Side-chain edits in a nanobody against a bacterial thioesterase

The target, a bacterial thioesterase: MFNSKVTIKSLNKLRNNMVGHVGIEFLEVSEGFIKASMPVDERTTQPFGLLHGGASVVLAETLCSVGALLHIDQEDQVAVGQEINANHIKSVKNGLVYGEAKAIHMGKKTHVWETRIVDEENQLICISRMTVAIITKKK

The starting nanobody, numbered sequentially along its chain: QVQLQESGGGLVQAGGSLRLSCAASGSTFSIFAMGWYRQAPGKQRELVAVIVLRMTSYADSVKGRFTISRDNAKNTVYLQMDSLRPEDTAVYYCNAESEGGPEYEYWGQGTQVTVSS

A model of the two together, with the target as the first chain:
């Protein structure tokens, strides 16, 4: 069930955490889809000055976790990351990267989301897949 | 439209506690986010705490001392303020976001919180 009333403006208020610390900004949200940008700078680069592969995973994790949360009944359920994998395709030195996560499967117990991360020239930087566990709260 | 009414402000000694409430009325069905901002004299209004559905975020200056909570059935948001400091003195404004129309955001009139030494 998609919470269609939530806006990117409201999501971007949730910033005093890792999402805000690495500069992730939500750009678009809709049913089965969520998009954000992340800067390539001192917050997200590894010691040789390239985008840290782990930072790409933070972006993917964030998109899939928030995406899943927007598609469950948060009164009765929670979404918890269970597994994430990533393949890093191309290095990036500066600018922004853009992540788009799409729901592949939204079941009662699990979601599977796939994230594509691209640079400003729309070249693939990272492809990722995440399994999110959907847990019913005890009443 | 949505109307917001804050309550619970007042004067309190440093180290004390207050609980603010903000009740939403009117076309409240579409409210998905509520929060608290504050503005001290001569300062810009700053976000104190926000709740979007059940996700929360706090300003660094209040983490560990303030807790936001929401009763969705009543469209009411609360701010429990513990270990209050003189620096928390400000007018506290309730904010709500709802779906629909070009105006997404609503503000209360504010409630004064004054923390004395």
């Amino acid at each position: 069930m998609f919470n269609s009333k939530v806006t990117i403006k409201s999501l971007n208020k949730l910033r005093n955490n890792m999402v805000g610390h690495v500069g992730i900004e939500f750009l678009e949200v809709s049913e089965g889809f969520i998009k954000a940008s992340m800067p390539v700078d001192e917050r997200t680069t590894q010691p040789f000055g390239l985008l840290h592969g782990g930072a790409s995973v933070v972006l993917a994790e964030t998109l899939c976790s928030v995406g899943a949360l927007l598609h469950i009944d948060q009164e009765d359920q929670v979404a918890v990351g269970q597994e994430i994998n990533a393949n890093h395709i191309k290095s990036v030195k500066n600018g922004l990267v853009y992540g788009e996560a799409k729901a592949i499967h939204m079941g009662k117990k699990t979601h599977v989301w796939e994230t594509r991360i691209v640079d400003e020239e729309n070249q693939l930087i990272c492809i990722s897949r995440m399994t999110v566990a959907i847990i019913t709260k005890k009443k | 439209q949505v109307q917001l009414q804050e309550s619970g402000g007042g004067l309190v000694q440093a180290g004390g506690s207050l609980r603010l409430s903000c009740a939403a009325s009117g076309s409240t069905f579409s409210i998905f986010a509520m929060g608290w901002y504050r503005q001290a004299p001569g300062k810009q209004r700053e976000l104190v705490a926000v709740i979007v559905l059940r996700m929360t975020s706090y300003a660094d200056s209040v983490k560990g001392r303030f807790t936001i909570s929401r009763d969705n059935a009543k469209n009411t948001v609360y701010l429990q303020m513990d270990s209050l400091r003189p620096e928390d003195t400000a007018v506290y404004y309730c904010n709500a976001e709802s779906e629909g129309g070009p105006e997404y955001e609503y503000w209360g009139q504010g409630t004064q919180v004054t923390v004395s030494s």

Every structure and binding effect described here is computed rather than measured.

1. Predicted affinity for the target after Phe32Thr/Thr56Ser is reduced, so the starting design remains the incumbent. In the binder's CDR1, Phe32 lies against target Lys5, Val6, Thr7 and Ser10. The smaller threonine keeps Lys5 and hydrogen-bonds to Ser10 but gives up the others, while position 56 in CDR2 only grazes target Leu14 with either side chain. Binder Glu105 also loses its salt bridge to target Lys9. Either edit could be responsible for the decline.

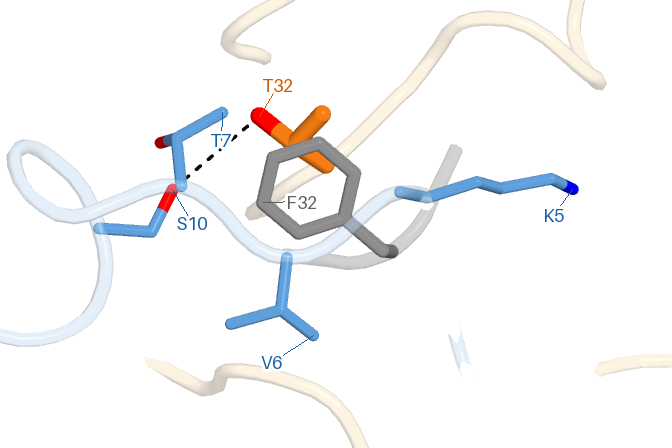
Phe32Thr beside target Lys5, Val6, Thr7 and Ser10, with the old side chain in gray, the new one in orange and target residues in blue. Only one of the repeated predictions is pictured each time, with dashes for its possible hydrogen bonds; the discussion ignores those that don't recur across predictions.

2. Modelling Glu99Gly gives improved binding to the target, and this mutant becomes the incumbent. Glu99 in CDR3 rests against target Lys5, whereas glycine only brushes Lys5 and Thr7. Binder Glu103 now settles against target Thr7. Glycine has no side chain and allows unusual backbone angles, so it may let the loop sit more comfortably on this stretch of the target.

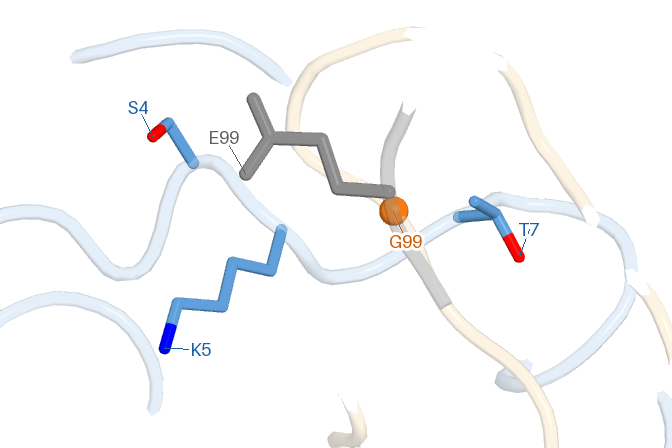
Glu99Gly with target Ser4, Lys5 and Thr7.

3. Arg54Tyr is predicted to bring essentially no change from the incumbent, which stays. Arg54 in CDR2 forms a salt bridge with target Glu75 but also sits near the like charge of target Lys137. Tyrosine lies against target Gln74 and Glu75, and its backbone keeps the hydrogen bond to Gln74. Losing an attraction and a repulsion together may roughly balance out.

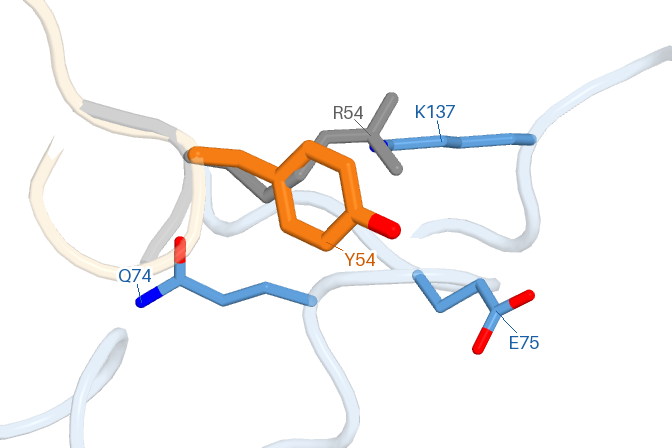
Arg54Tyr with target Gln74, Glu75 and Lys137.

4. When Leu53Val/Arg54Tyr is introduced into the incumbent, predicted binding improves, and both edits are carried forward. Val53 keeps leucine's contacts with target Asn3 and Gln74 but leaves target Val6, which binder Val52 picks up. Tyr54 makes the same contacts as in the previous mutant. Since that edit alone is neutral, the gain probably comes from the shorter side chain at 53, by itself or in concert with the tyrosine.

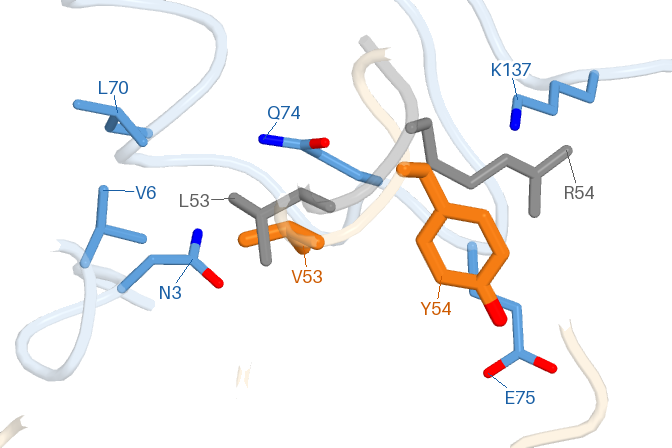
Leu53Val/Arg54Tyr with target Asn3, Val6, Leu70, Gln74, Glu75 and Lys137.

5. Computed affinity after Thr56Asp is greatly reduced, and the edit is dropped. Both side chains hardly reach target Leu14, so the direct contacts do not explain the fall. Farther away, binder Val53 parts from target Asn3, and binder Glu105 loses its salt bridge to target Lys13. Aspartate may disturb how CDR2 sits.

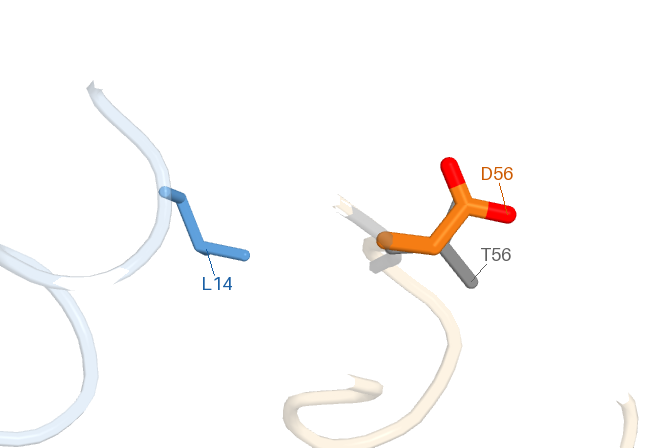
Thr56Asp near target Leu14.

6. The model reports impaired binding for Val53Tyr, so valine stays. Tyrosine retains the contacts with target Asn3 and Gln74 and adds a hydrogen bond to the backbone of target Ile72. Other contacts are reshuffled: some form, but binder Val52 loses target Val6 and binder Phe32 loses target Thr7. Accommodating the large ring appears to cost more than the new contacts return.

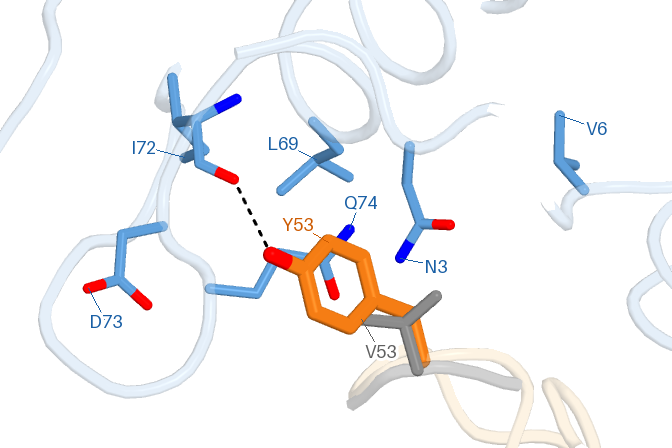
Val53Tyr with target Asn3, Val6, Leu69, Ile72, Asp73 and Gln74.

7. Tyr54Asp is a predicted regression from the incumbent and is not kept. Aspartate forms a salt bridge with target Lys137, but the position loses its packing against target Gln74 and Glu75 and its backbone hydrogen bond to Gln74. Binder Val52 and Val53 also shed contacts. The new ion pair seems a poor exchange for the hold on Gln74 that arginine and tyrosine both provide.

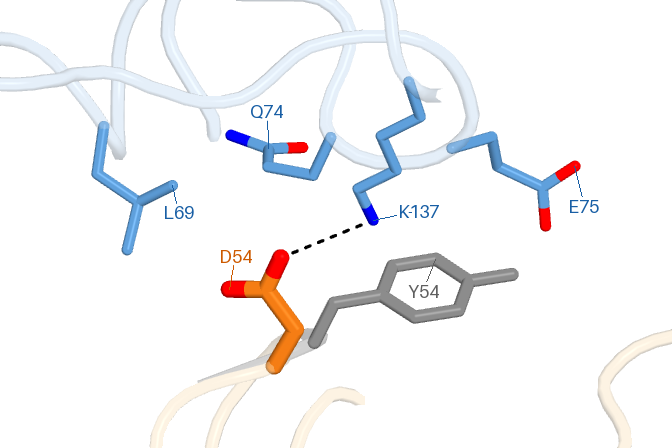
Tyr54Asp with target Leu69, Gln74, Glu75 and Lys137.

8. When Gly99Ile enters the incumbent, modelled binding declines sharply, and glycine is retained. Isoleucine presses against target Lys5, as the original glutamate does, and no contact is lost elsewhere. The contacts alone do not account for the penalty. A plausible cause is that a bulky, beta-branched residue restricts a CDR3 backbone that benefits from glycine's freedom.

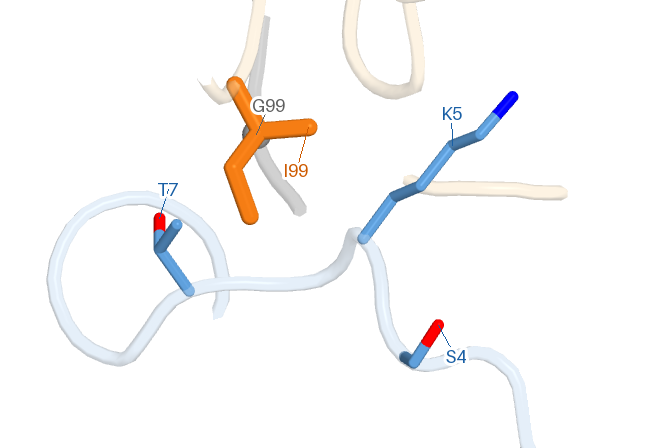
Gly99Ile with target Ser4, Lys5 and Thr7.

9. Expected affinity after Met55Val/Glu103Leu is much reduced, and neither edit survives. Valine still touches target Leu14 and Leu69, though it may fill this hydrophobic patch less well than the long, flexible methionine. Leu103 makes no lasting target contact, whereas glutamate rests on target Thr7. Binder Val52 and Val53 also lose target Val6 and Asn3, respectively. The damage cannot be assigned to one edit.

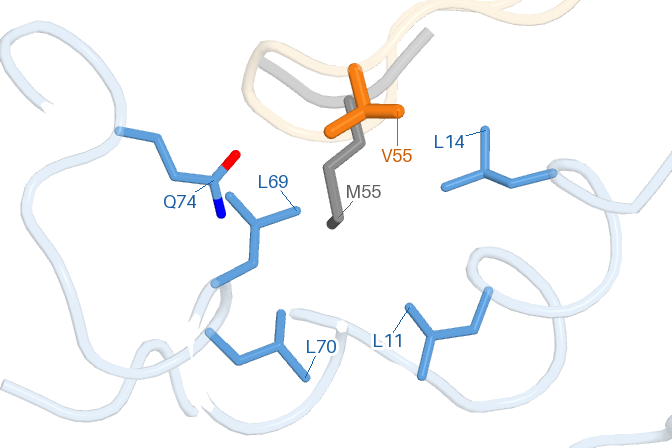
Met55Val with target Leu11, Leu14, Leu69, Leu70 and Gln74.

10. Modelling Ser30Gln/Gly100Ser gives essentially unaltered binding, and the incumbent stands. The longer Gln30 packs against target Lys5, which serine only skims, while position 100 stays at the fringe of the interface. Binder Glu105 loses its salt bridge to target Lys13. These changes may offset each other, or each may matter little.

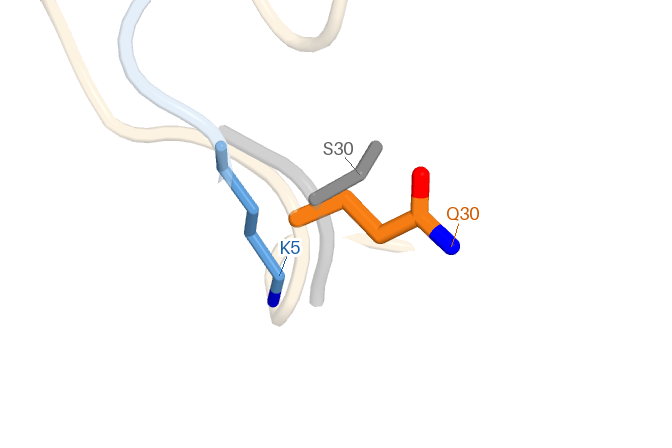
Ser30Gln beside target Lys5.

11. Val53Thr/Glu103His is computed to be a large regression from the incumbent and is discarded. Threonine resembles valine in shape, but trades packing against target Asn3 and Gln74 for a hydrogen bond to Gln74, and binder Val52 loses target Val6. His103 keeps the contact with target Thr7 but removes a negative charge from a loop that faces several lysines. Polarity at 53, lost charge at 103, or both could be at fault.

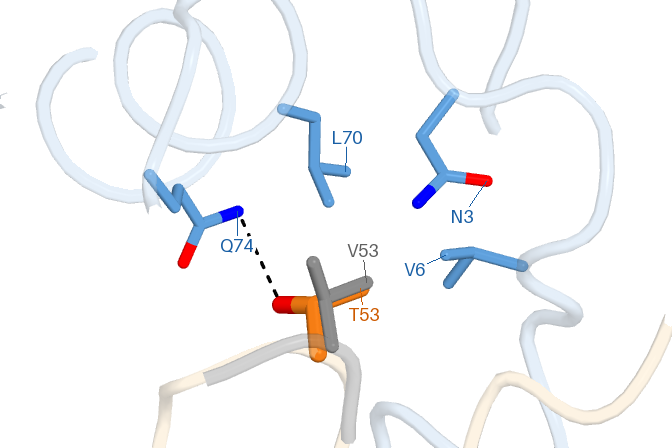
Val53Thr with target Asn3, Val6, Leu70 and Gln74.

12. When Gly99Leu/Gly100Gln is introduced, predicted binding declines, so both glycines remain. Leu99 lies against target Lys5 and Thr7, while Gln100 loses even the faint touch that glycine has on target Ser4 and Lys5. Added packing at 99 again comes without a benefit. This fits a need for loop flexibility, although the two edits are not separated.

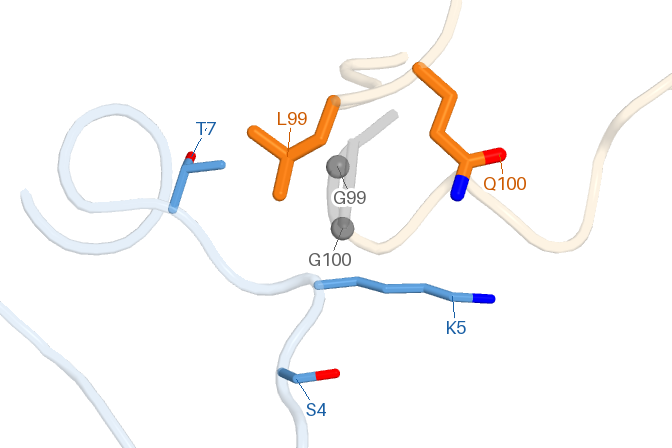
Gly99Leu/Gly100Gln with target Ser4, Lys5 and Thr7.

13. Predicted affinity after Glu97Leu/Gly99Ser is severely reduced, and the incumbent is kept. Leu97 touches target Ser10 but cannot replace glutamate's salt bridge to target Lys13. Ser99 meets target Lys5, as the other side chains tried there do. Losing the ion pair and losing the glycine are both credible causes.

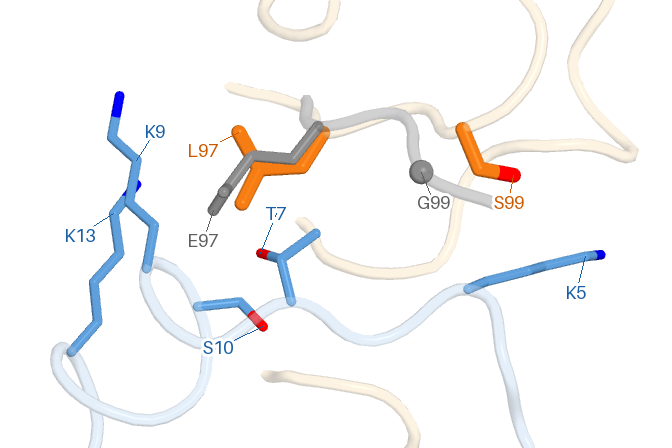
Glu97Leu/Gly99Ser with target Lys5, Thr7, Lys9, Ser10 and Lys13.

14. The model returns impaired binding for Ser57Met, and the edit is set aside. In CDR2, methionine keeps serine's contact with target Leu14 and extends to target Asn16. That target loop offers polar backbone groups, and a nonpolar side chain may shield them from water without giving them a good hydrogen-bond partner.

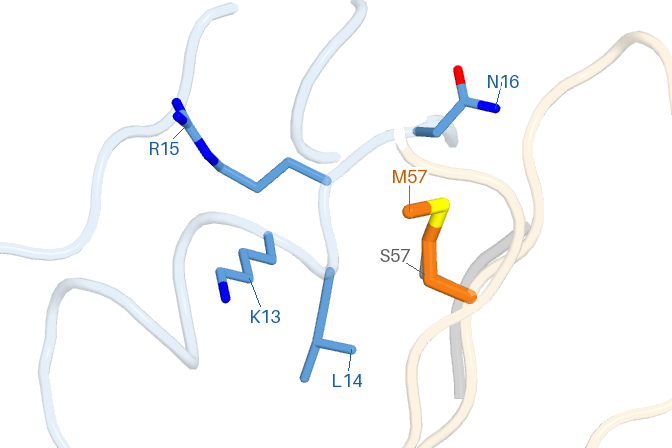
Ser57Met with target Lys13, Leu14, Arg15 and Asn16.

15. Phe32Glu/Ser57Asn is a predicted improvement on the incumbent, and both edits are adopted. Asn57 lies against target Leu14 and Asn16, as methionine does, but its amide also hydrogen-bonds to the backbone of target Arg15 and Asn16. Glu32 gives up the ring's contacts with target Val6, Thr7 and Ser10 and sits against Asn3 and Lys5, where its charge may suit the lysine, although no salt bridge appears. Binder Gly100 gains a backbone-to-backbone hydrogen bond with target Ser4. Neither edit is tested alone, so the credit belongs to the pair.

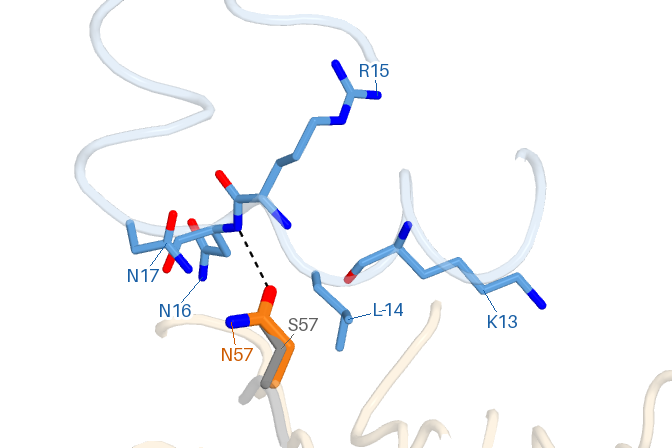
Ser57Asn with target Lys13, Leu14, Arg15, Asn16 and Asn17.

The best design overall carries Phe32Glu/Leu53Val/Arg54Tyr/Ser57Asn/Glu99Gly. It is predicted to bind far better than the starting nanobody, and its interface is modelled with confidence.

Its sequence: QVQLQESGGGLVQAGGSLRLSCAASGSTFSIEAMGWYRQAPGKQRELVAVIVVYMTNYADSVKGRFTISRDNAKNTVYLQMDSLRPEDTAVYYCNAESGGGPEYEYWGQGTQVTVSS

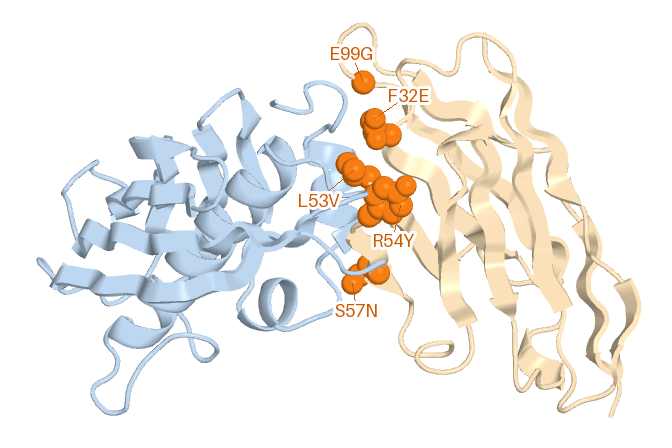
The whole final complex, with the target in pale blue, the binder in pale orange and the side chains that differ from the start as orange spheres.

Against this target, the predictions favor a binder whose CDR2 supplies a nonpolar core. Binder Val52 covers target Val6, Ser10 and Leu14, and binder Met55 spans target Leu14 and Leu69. Position 53 does best with compact, nonpolar valine. Position 54 suits tyrosine or arginine, both of which keep the packing and the backbone hydrogen bond with target Gln74.

Around that core, the favored contacts are polar. Binder Asn57, Tyr58, Asp60 and Lys63 hydrogen-bond to the target loop at Asn16, binder Glu97 and Tyr37 engage target Lys13, and binder Glu105 pairs with target Lys9. Asparagine at 57 and glutamate at 32 are supported only in combination. In CDR3, glycine is the preferred residue at 99.

The predictions argue against bulk at binder position 99, tyrosine at 53, aspartate at 54 or 56, and methionine at 57. With less certainty, because the edits come in pairs, they also discourage threonine at 32 or 53, shortening Met55, and removing the acids at 97 and 103. An added contact often fails to raise predicted affinity here, so each should be weighed against the packing and backbone freedom it displaces.